The chemical problem at this site on the RuvC-like resolvase is that a binder has to cover a patch of leucine and valine side chains while accommodating the aspartates and glutamates around it. Nonpolar surface is favorable to bury, but carboxylates give up their water reluctantly unless offered another partner.

The target sequence is: MRILGVDTSLTATGLALIDIATWPPSNPPRQPGEPVSYSAQVVTVGAPKPTKDKTKQAMARRVRTLLSDIEEVFKEDRPEHVGMEALAYGARGEGAWVLPWIFGEVISLTVEYSVPLTVVATKARAKFATGNGNADKQTVLLAVNRLEPEAEVANDNEADAMSVGAVVCQKLGLPIWPVTAYRTDVVSKLGD

The starting 63-residue minibinder is: MEVVVFPNGILRVRFRPSEAISEEEAKAIAEEIAREVFGTRDLVALTFREASGDIKVFVRARR

In silico complex, binder last:
């Protein structure tokens, strides 16, 4: 089973590629709440730093480049479910129209490829990773690196994407991280 | 060029900007390595160019 975690950003979108081994069956059988066998890979994708060209069309070309990189996952190795961090951004200037556009286009990809989507609130993501919904970015990054030492998580956007992906895995009954009371609480309160 | 094999049968190949390689070439090289490692031509590959200019290719055997 393939899960994609997404944390959208124009310059540094985090992607978590989670692959859950459903074969061969474990012996003895996995107990309820026992984490599954999986691998996780993270990558950062983003539009190149802008040049002197500040036109709307130049910005749109940057957005299209980013979306093409994200769509590569859907085309070449379609996920069975997508987790995405909710947009919680009070942007000014170009971010005010660009960031909602990127967010909406990722949702549109899930519709186009008929992939189920779960949107995870920022505080739910932080609580799932650390037990604390108010944890700062460095605390989440440290916690995710302890949970995923082999994934080589390099930045907070990759950690956020990984955490959102892990929420989805547990929602589907395929937890990749130890099941705890606070993680169970996060999953029980997911919207949509 | 860096090559890593992960426990669940995922191969990652990383190319630095100094290697002056296209995404298409990177994918082809990574698939050739994966064919040798996994013993199959039935592969799935994802190719990414990072902001650093690095190219990462993730390859697995198709299930």
């Amino acid at each position: 089973m393939r899960i994609l975690g997404v944390d959208t950003s124009l310059t540094a979108t985090g992607l978590a590629l989670i692959d859950i081994a459903t074969w061969p069956p474990s012996n003895p059988p996995r107990q309820p709440g026992e984490p599954v066998s999986y691998s996780a890979q993270v990558v950062t994708v983003g539009a190149p730093k802008p040049t002197k060209d500040k036109t709307k069309q130049a910005m749109a070309r940057r957005v299209r480049t980013l979306l093409s990189d994200i769509e590569e996952v859907f085309k070449e190795d379609r996920p069975e479910h997508v987790g995405m961090e909710a947009l919680a951004y009070g942007a000014r200037g170009e971010g005010a129209w660009v960031l909602p556009w990127i967010f909406g286009e990722v949702i549109s990809l899930t519709v186009e490829y008929s992939v189920p989507l779960t949107v995870v609130a920022t505080k739910a993501r932080a609580k799932f990773a650390t037990g604390n919904g108010n944890a700062d970015k460095q605390t989440v990054l440290l916690a995710v690196n302890r949970l995923e030492p082999e994934a080589e998580v390099a930045n907070d956007n990759e950690a956020d994407a990984m955490s959102v992906g892990a929420v989805v895995c547990q929602k589907l009954g395929l937890p990749i991280w130890p099941v705890t009371a606070y993680r169970t609480d996060v999953v029980s309160k997911l919207g949509d | 060029m860096e090559v890593v094999v992960f426990p669940n049968g995922i191969l990652r190949v990383r190319f630095r900007p100094s290697e002056a390689i296209s995404e298409e070439e990177a994918k082809a090289i990574a698939e050739e390595i994966a064919r040798e490692v996994f013993g199959t031509r039935d592969l799935v590959a994802l190719t990414f160019r990072e902001a650093s200019g690095d190219i990462k290719v993730f390859v697995r055997a198709r299930r």

Every structure and outcome here comes from prediction, and nothing has been measured. Residues belong to the binder unless I mark them as the target's.

At the start, L46 and F48 on strand 3 and F58 on strand 4 cover the patch around target L17, V43 and V73. R12 and R14 form salt bridges with target E152, R60 with target D77, and R63 with target D19. Each trial modifies the best design so far, which I call the baseline.

Trial 1 combines F6H, R12F and K56Q, and the modelled interaction gets much weaker. In the baseline, F6 rests against target Q41 and E150, R12 pairs with target E152, and K56 grazes target V42 and V43. The variant cannot be placed reliably, so losing the arginine's charge is only a plausible cause.

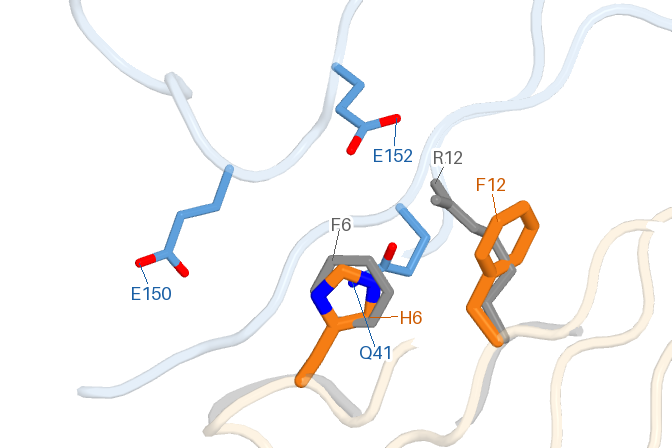
F6H and R12F are overlaid on the baseline pose near target Q41, E150 and E152, with old side chains gray, new ones orange and target residues blue. Here and below, any dashes link polar atoms that lie close in one sampled model; the text counts only contacts that most of the models share.

Trial 2 makes F6L alone, on strand 1, and the modelled interaction strengthens. Leucine keeps the contact with target Q41 but not E150, while R12 gains a hydrogen bond to that glutamine. Perhaps the smaller side chain lets its neighbors settle more closely. This becomes the baseline.

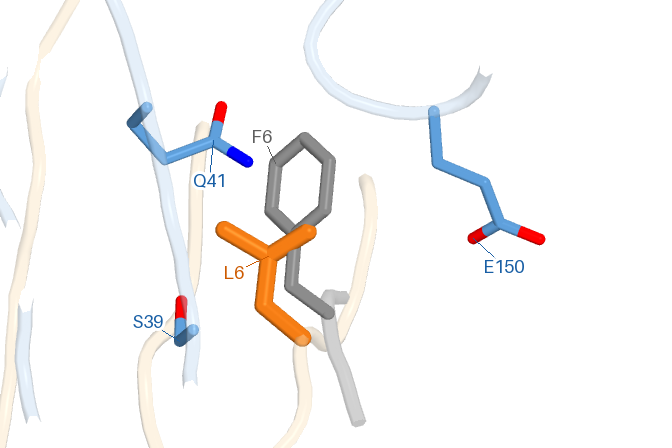
F6L is shown beside target S39, Q41 and E150.

With the loop substitutions N8D and S52N, trial 3 gives a far weaker modelled interaction. Baseline N8 hydrogen-bonds to the backbone of target D19, and S52 has no stable partner. Aspartate may be awkward in this particular loop arrangement, but without a trustworthy pose neither substitution can be singled out.

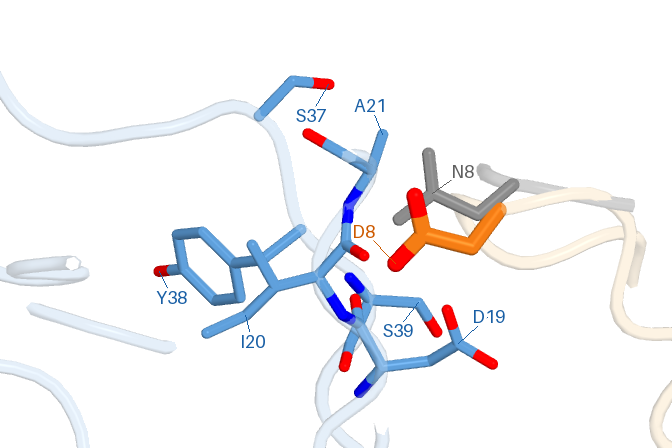
N8D is superimposed on the baseline pose near target D19, A21 and Y38.

Trial 4 introduces L6P and R14W, which sharply weaken the modelled interaction. They replace the side chains that meet target Q41 and E152, and no dependable pose emerges. Proline lacks the backbone NH used in strand pairing, and tryptophan cannot form a salt bridge, so either could be responsible.

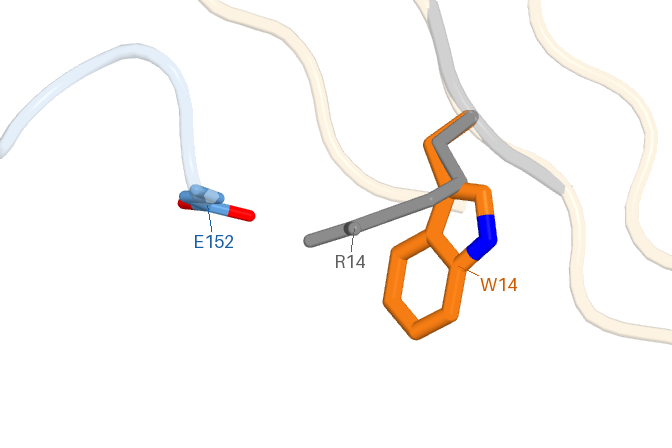
R14W is laid onto the baseline pose beside target E152.

Trial 5 brings A45E, L46I and A51R, leaving the modelled interaction about the same. On strand 3, position 45 still only brushes target E76, and I46 keeps target V73 and D77 but loses target L17 and E76. In the following loop, R51 adds a hydrogen bond to the backbone of target T11. Gains and losses may cancel, and the baseline stands.

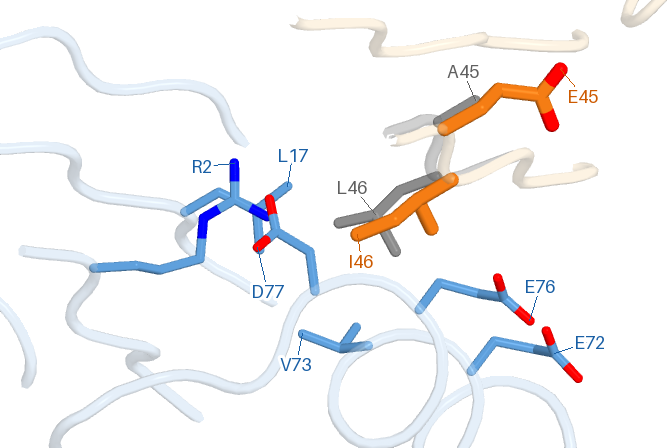
L46I and A45E appear with target L17, V73, E76 and D77.

In trial 6, P7R, I10S and L43I make the modelled interaction stronger. Where proline hardly reaches the target, R7 hydrogen-bonds to the backbone of target Y38. On strand 2, S10 trades a nonpolar contact with target D19 for a hydrogen bond to target S39, and R60 gains a salt bridge to that aspartate. I43 has no steady contact. Polar groups seem to suit this edge, though the credit is shared, and all three carry forward.

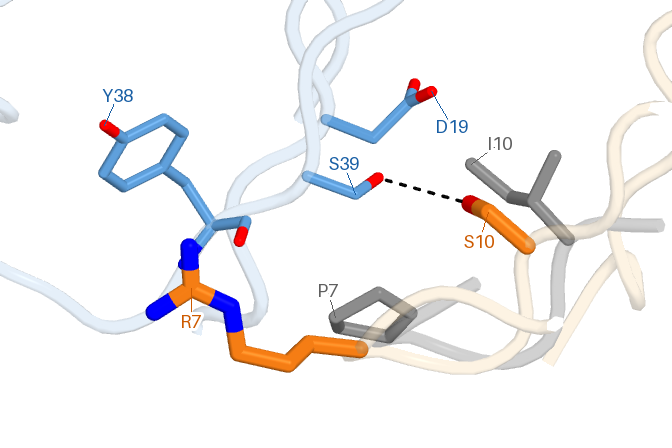
P7R and I10S are drawn with target D19, Y38 and S39.

Trial 7 tests A20E, and the modelled interaction is essentially unchanged. Neither residue engages the target from this loop. A salt bridge appears between R7 and target E150 without evident benefit, and the substitution is not kept.

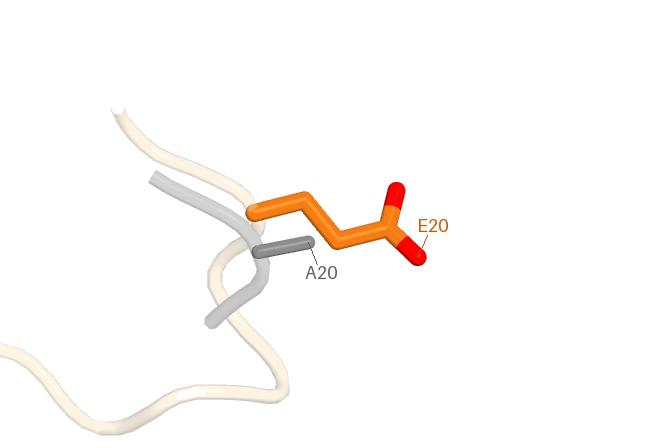
A20E is shown with no target residue close enough to draw.

Trial 8 combines L6Y, N8D, F38A and F58L, and the modelled interaction becomes much weaker. Y6 loses target E150, D8 shifts from target S37 to S39, and L58 no longer reaches target V43. Shrinking F58 probably leaves the nonpolar patch less well covered. F38, in the helix, has no steady target contact, but removing its ring could disturb the fold.

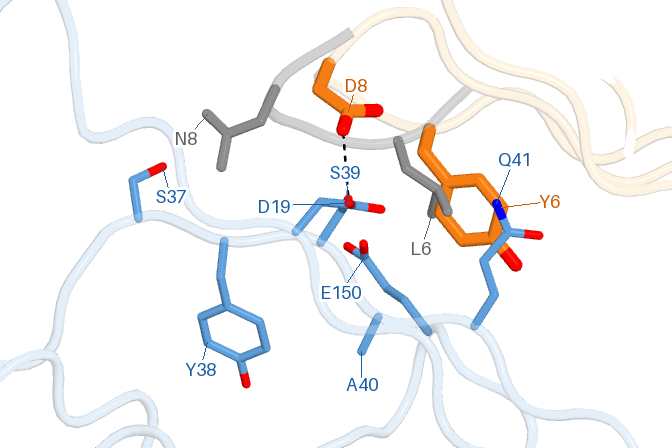
N8D and L6Y appear among target D19, S37, S39, Q41 and E150.

The modelled interaction under trial 9's L6A and R14E gets weaker. Alanine scarcely reaches target Q41, whereas leucine now lies against both target Q41 and E150. On strand 2, E14 replaces the salt bridge to target E152 with a like-charge encounter. Both poorer packing and repulsion probably contribute.

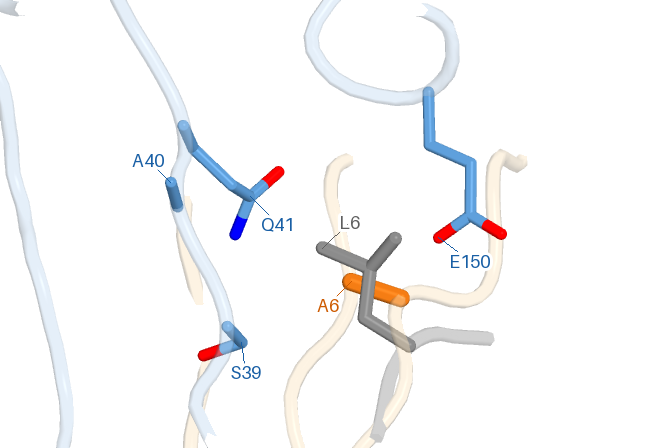
L6A is shown near target S39, Q41 and E150.

Trial 10 uses L6Q, R14N and R60N, and the modelled interaction weakens greatly. Q6 finds a hydrogen bond to the backbone of target A40, but the asparagines give up salt bridges to target E152, D19 and D77. Short neutral amides look like poor replacements for arginines here, although the lost leucine may matter too.

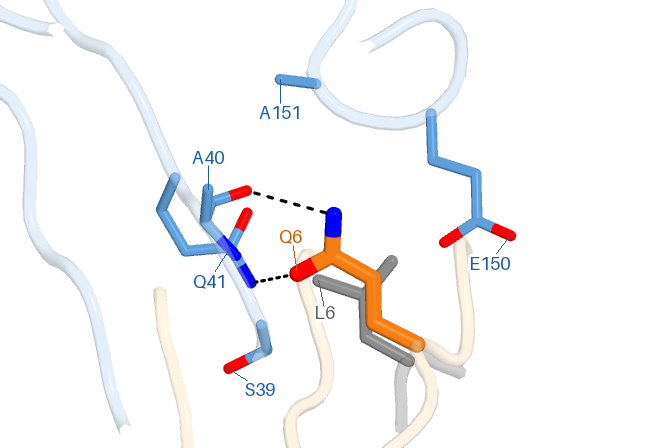
L6Q is drawn with target S39, A40, Q41 and E150.

Trial 11 restores two starting residues through L6F and R7P, giving a weaker modelled interaction. F6 contacts target S39 and Q41 but misses target E150, and P7 loses the hydrogen bond to target Y38. This agrees with trial 2's preference for leucine, without separating the two effects.

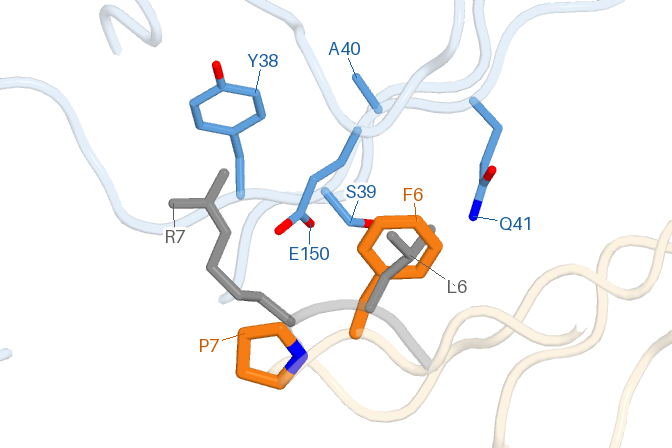
L6F and R7P appear beside target Y38, S39, Q41 and E150.

Trial 12 makes A45V and V59I, and the modelled interaction grows stronger. Position 45 still only skims target E76, and position 59 has no steady target contact, so their contacts do not explain it. Beta-branched residues favor strands and might subtly adjust the sheet. Elsewhere, R7 engages target E150, and N8 replaces S10 in bonding to target S39. Both substitutions join the baseline.

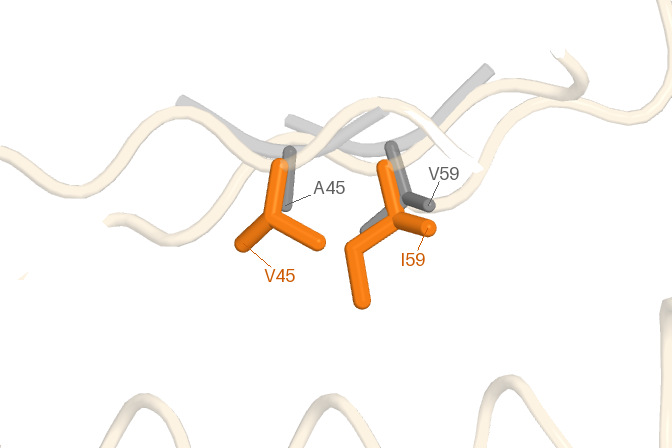
A45V and V59I are shown with no target residue near enough to include.

R14K, F58Q and R60L, in trial 13, leave the modelled interaction far weaker. R14 by now only grazes target E152, but F58 covers target L17, Q41 and V43, and R60 pairs with target D19 and D77. The variant's placement is uncertain. My inference is a double mismatch, with a polar amide facing nonpolar surface and a leucine facing carboxylates.

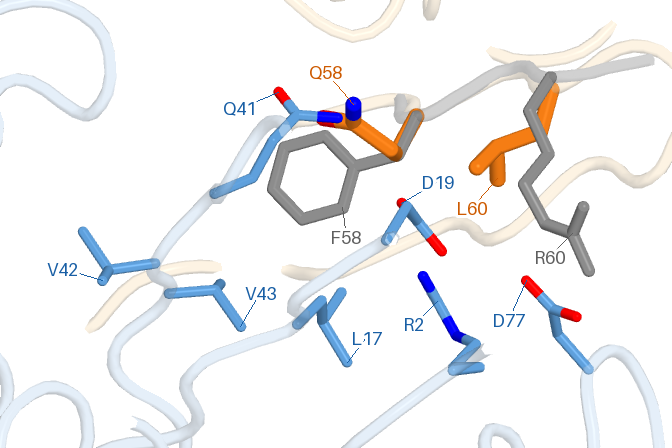
F58Q and R60L are overlaid on the baseline pose near target L17, D19, V43 and D77.

Trial 14 pairs N8D with E32R, and the modelled interaction holds roughly steady. Like asparagine, D8 hydrogen-bonds to target S39, although it puts a negative charge near target D19. R32, on the helix, finds no lasting partner. The baseline is retained.

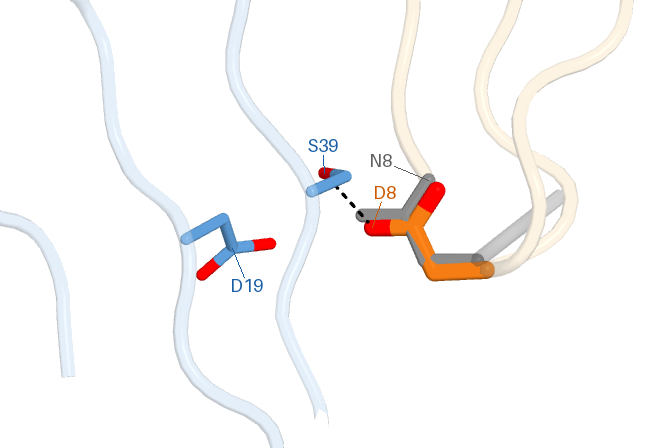
N8D is shown with target D19 and S39.

Trial 15 isolates N8D, and again the modelled interaction hardly moves. D8 makes the same contacts, so E32R was apparently not masking a penalty. Aspartate is tolerated on this baseline, suggesting that trials 3 and 8 reflect their other substitutions or a different loop environment. Nothing is carried forward.

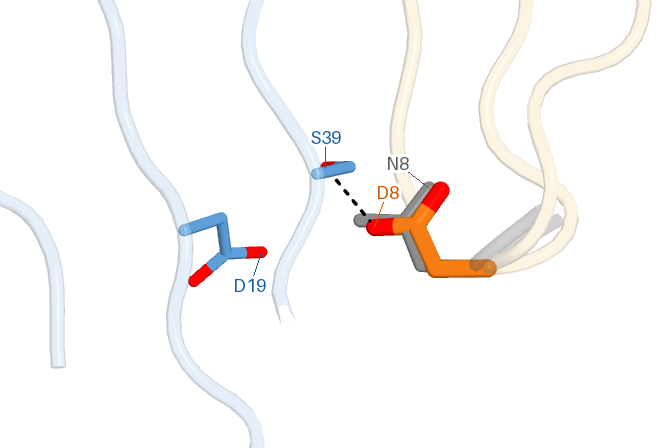
N8D on its own is drawn beside target D19 and S39.

In trial 16, R14F and E50K make the modelled interaction much weaker. Lysine might seem attractive near target E158, but E50, on strand 3, also lies against target V43 and hydrogen-bonds to the backbone of target T44. A lysine side chain cannot accept such a bond. That may be the cause, though the pose is unreliable and R14F also removes a positive charge near target E152.

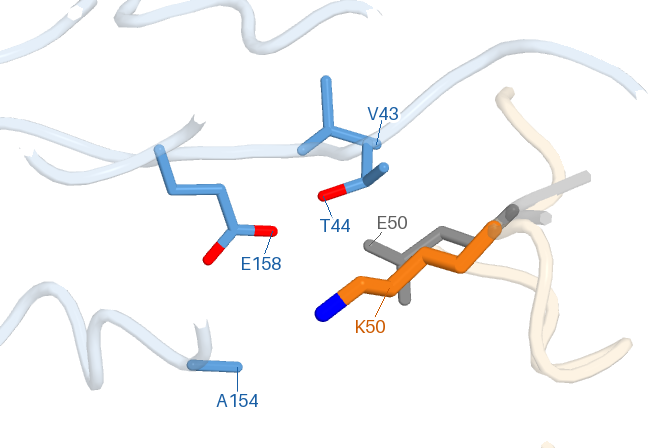
E50K is superimposed on the baseline pose near target V43, T44 and E158.

Trial 17 combines E2K, N8D, P17E and E23K, and the modelled interaction gets stronger. On strand 1, K2 turns a like-charge approach to target E152 into a salt bridge. D8 behaves as before, E17 has no steady contact from its loop, and K23, on the helix, just brushes target D69. L11 also gains a backbone hydrogen bond to target Q41. E2K is the likeliest contributor, though it is not isolated, and all four are kept.

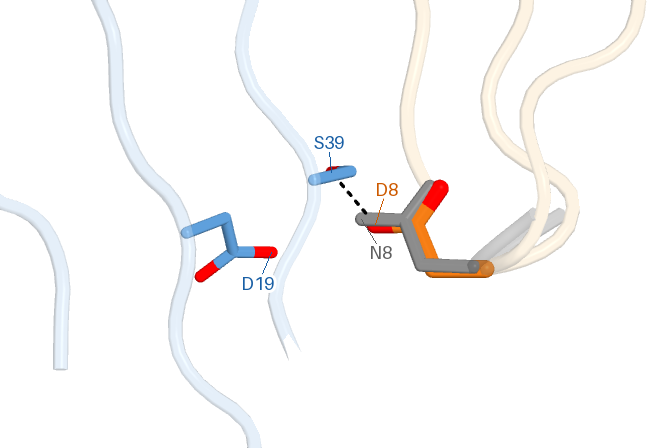
N8D appears next to target D19 and S39.

The design from trial 17 is the best overall, with a confidently predicted interface and a modelled interaction far stronger than the start's. It carries E2K, F6L, P7R, N8D, I10S, P17E, E23K, L43I, A45V and V59I.

Its sequence is: MKVVVLRDGSLRVRFRESEAISKEEAKAIAEEIAREVFGTRDIVVLTFREASGDIKVFIRARR

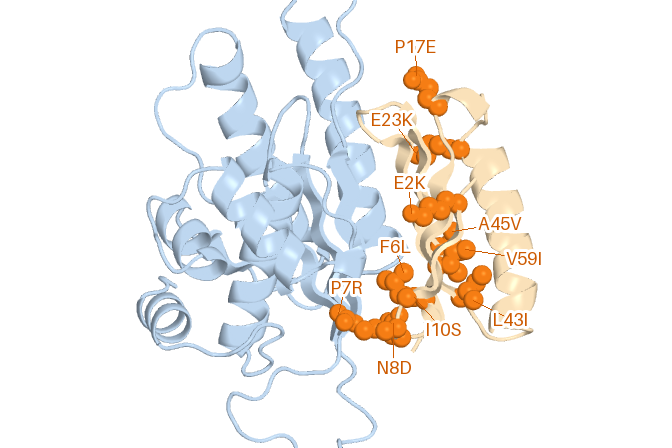
The final complex shows the target in pale blue and the binder in pale orange, with side chains that differ from the start as orange spheres.

For this target, the predictions favor a nonpolar center, with L46 and the aromatic F48 and F58 covering target L17, V43, V45 and V73. Around it they favor long, positive side chains facing the carboxylates: K2 and R12 at target E152, R7 at target E150, R60 at target D77 and R63 at target D19. Leucine is the preferred residue at position 6, against target Q41, while either asparagine or aspartate at position 8 can bond to target S39. E50 and the backbone of A51 hold the backbone of target T44.

The predictions argue against shrinking F58 or making it polar, stripping the interface arginines, putting proline in strand 1, or reversing E50 merely because an acid is nearby. I would also keep R14, since every variant replacing it has a weaker modelled interaction, even though its own contact fades. These cautions all come from combined substitutions, so each is less certain than the preference for leucine over phenylalanine at position 6.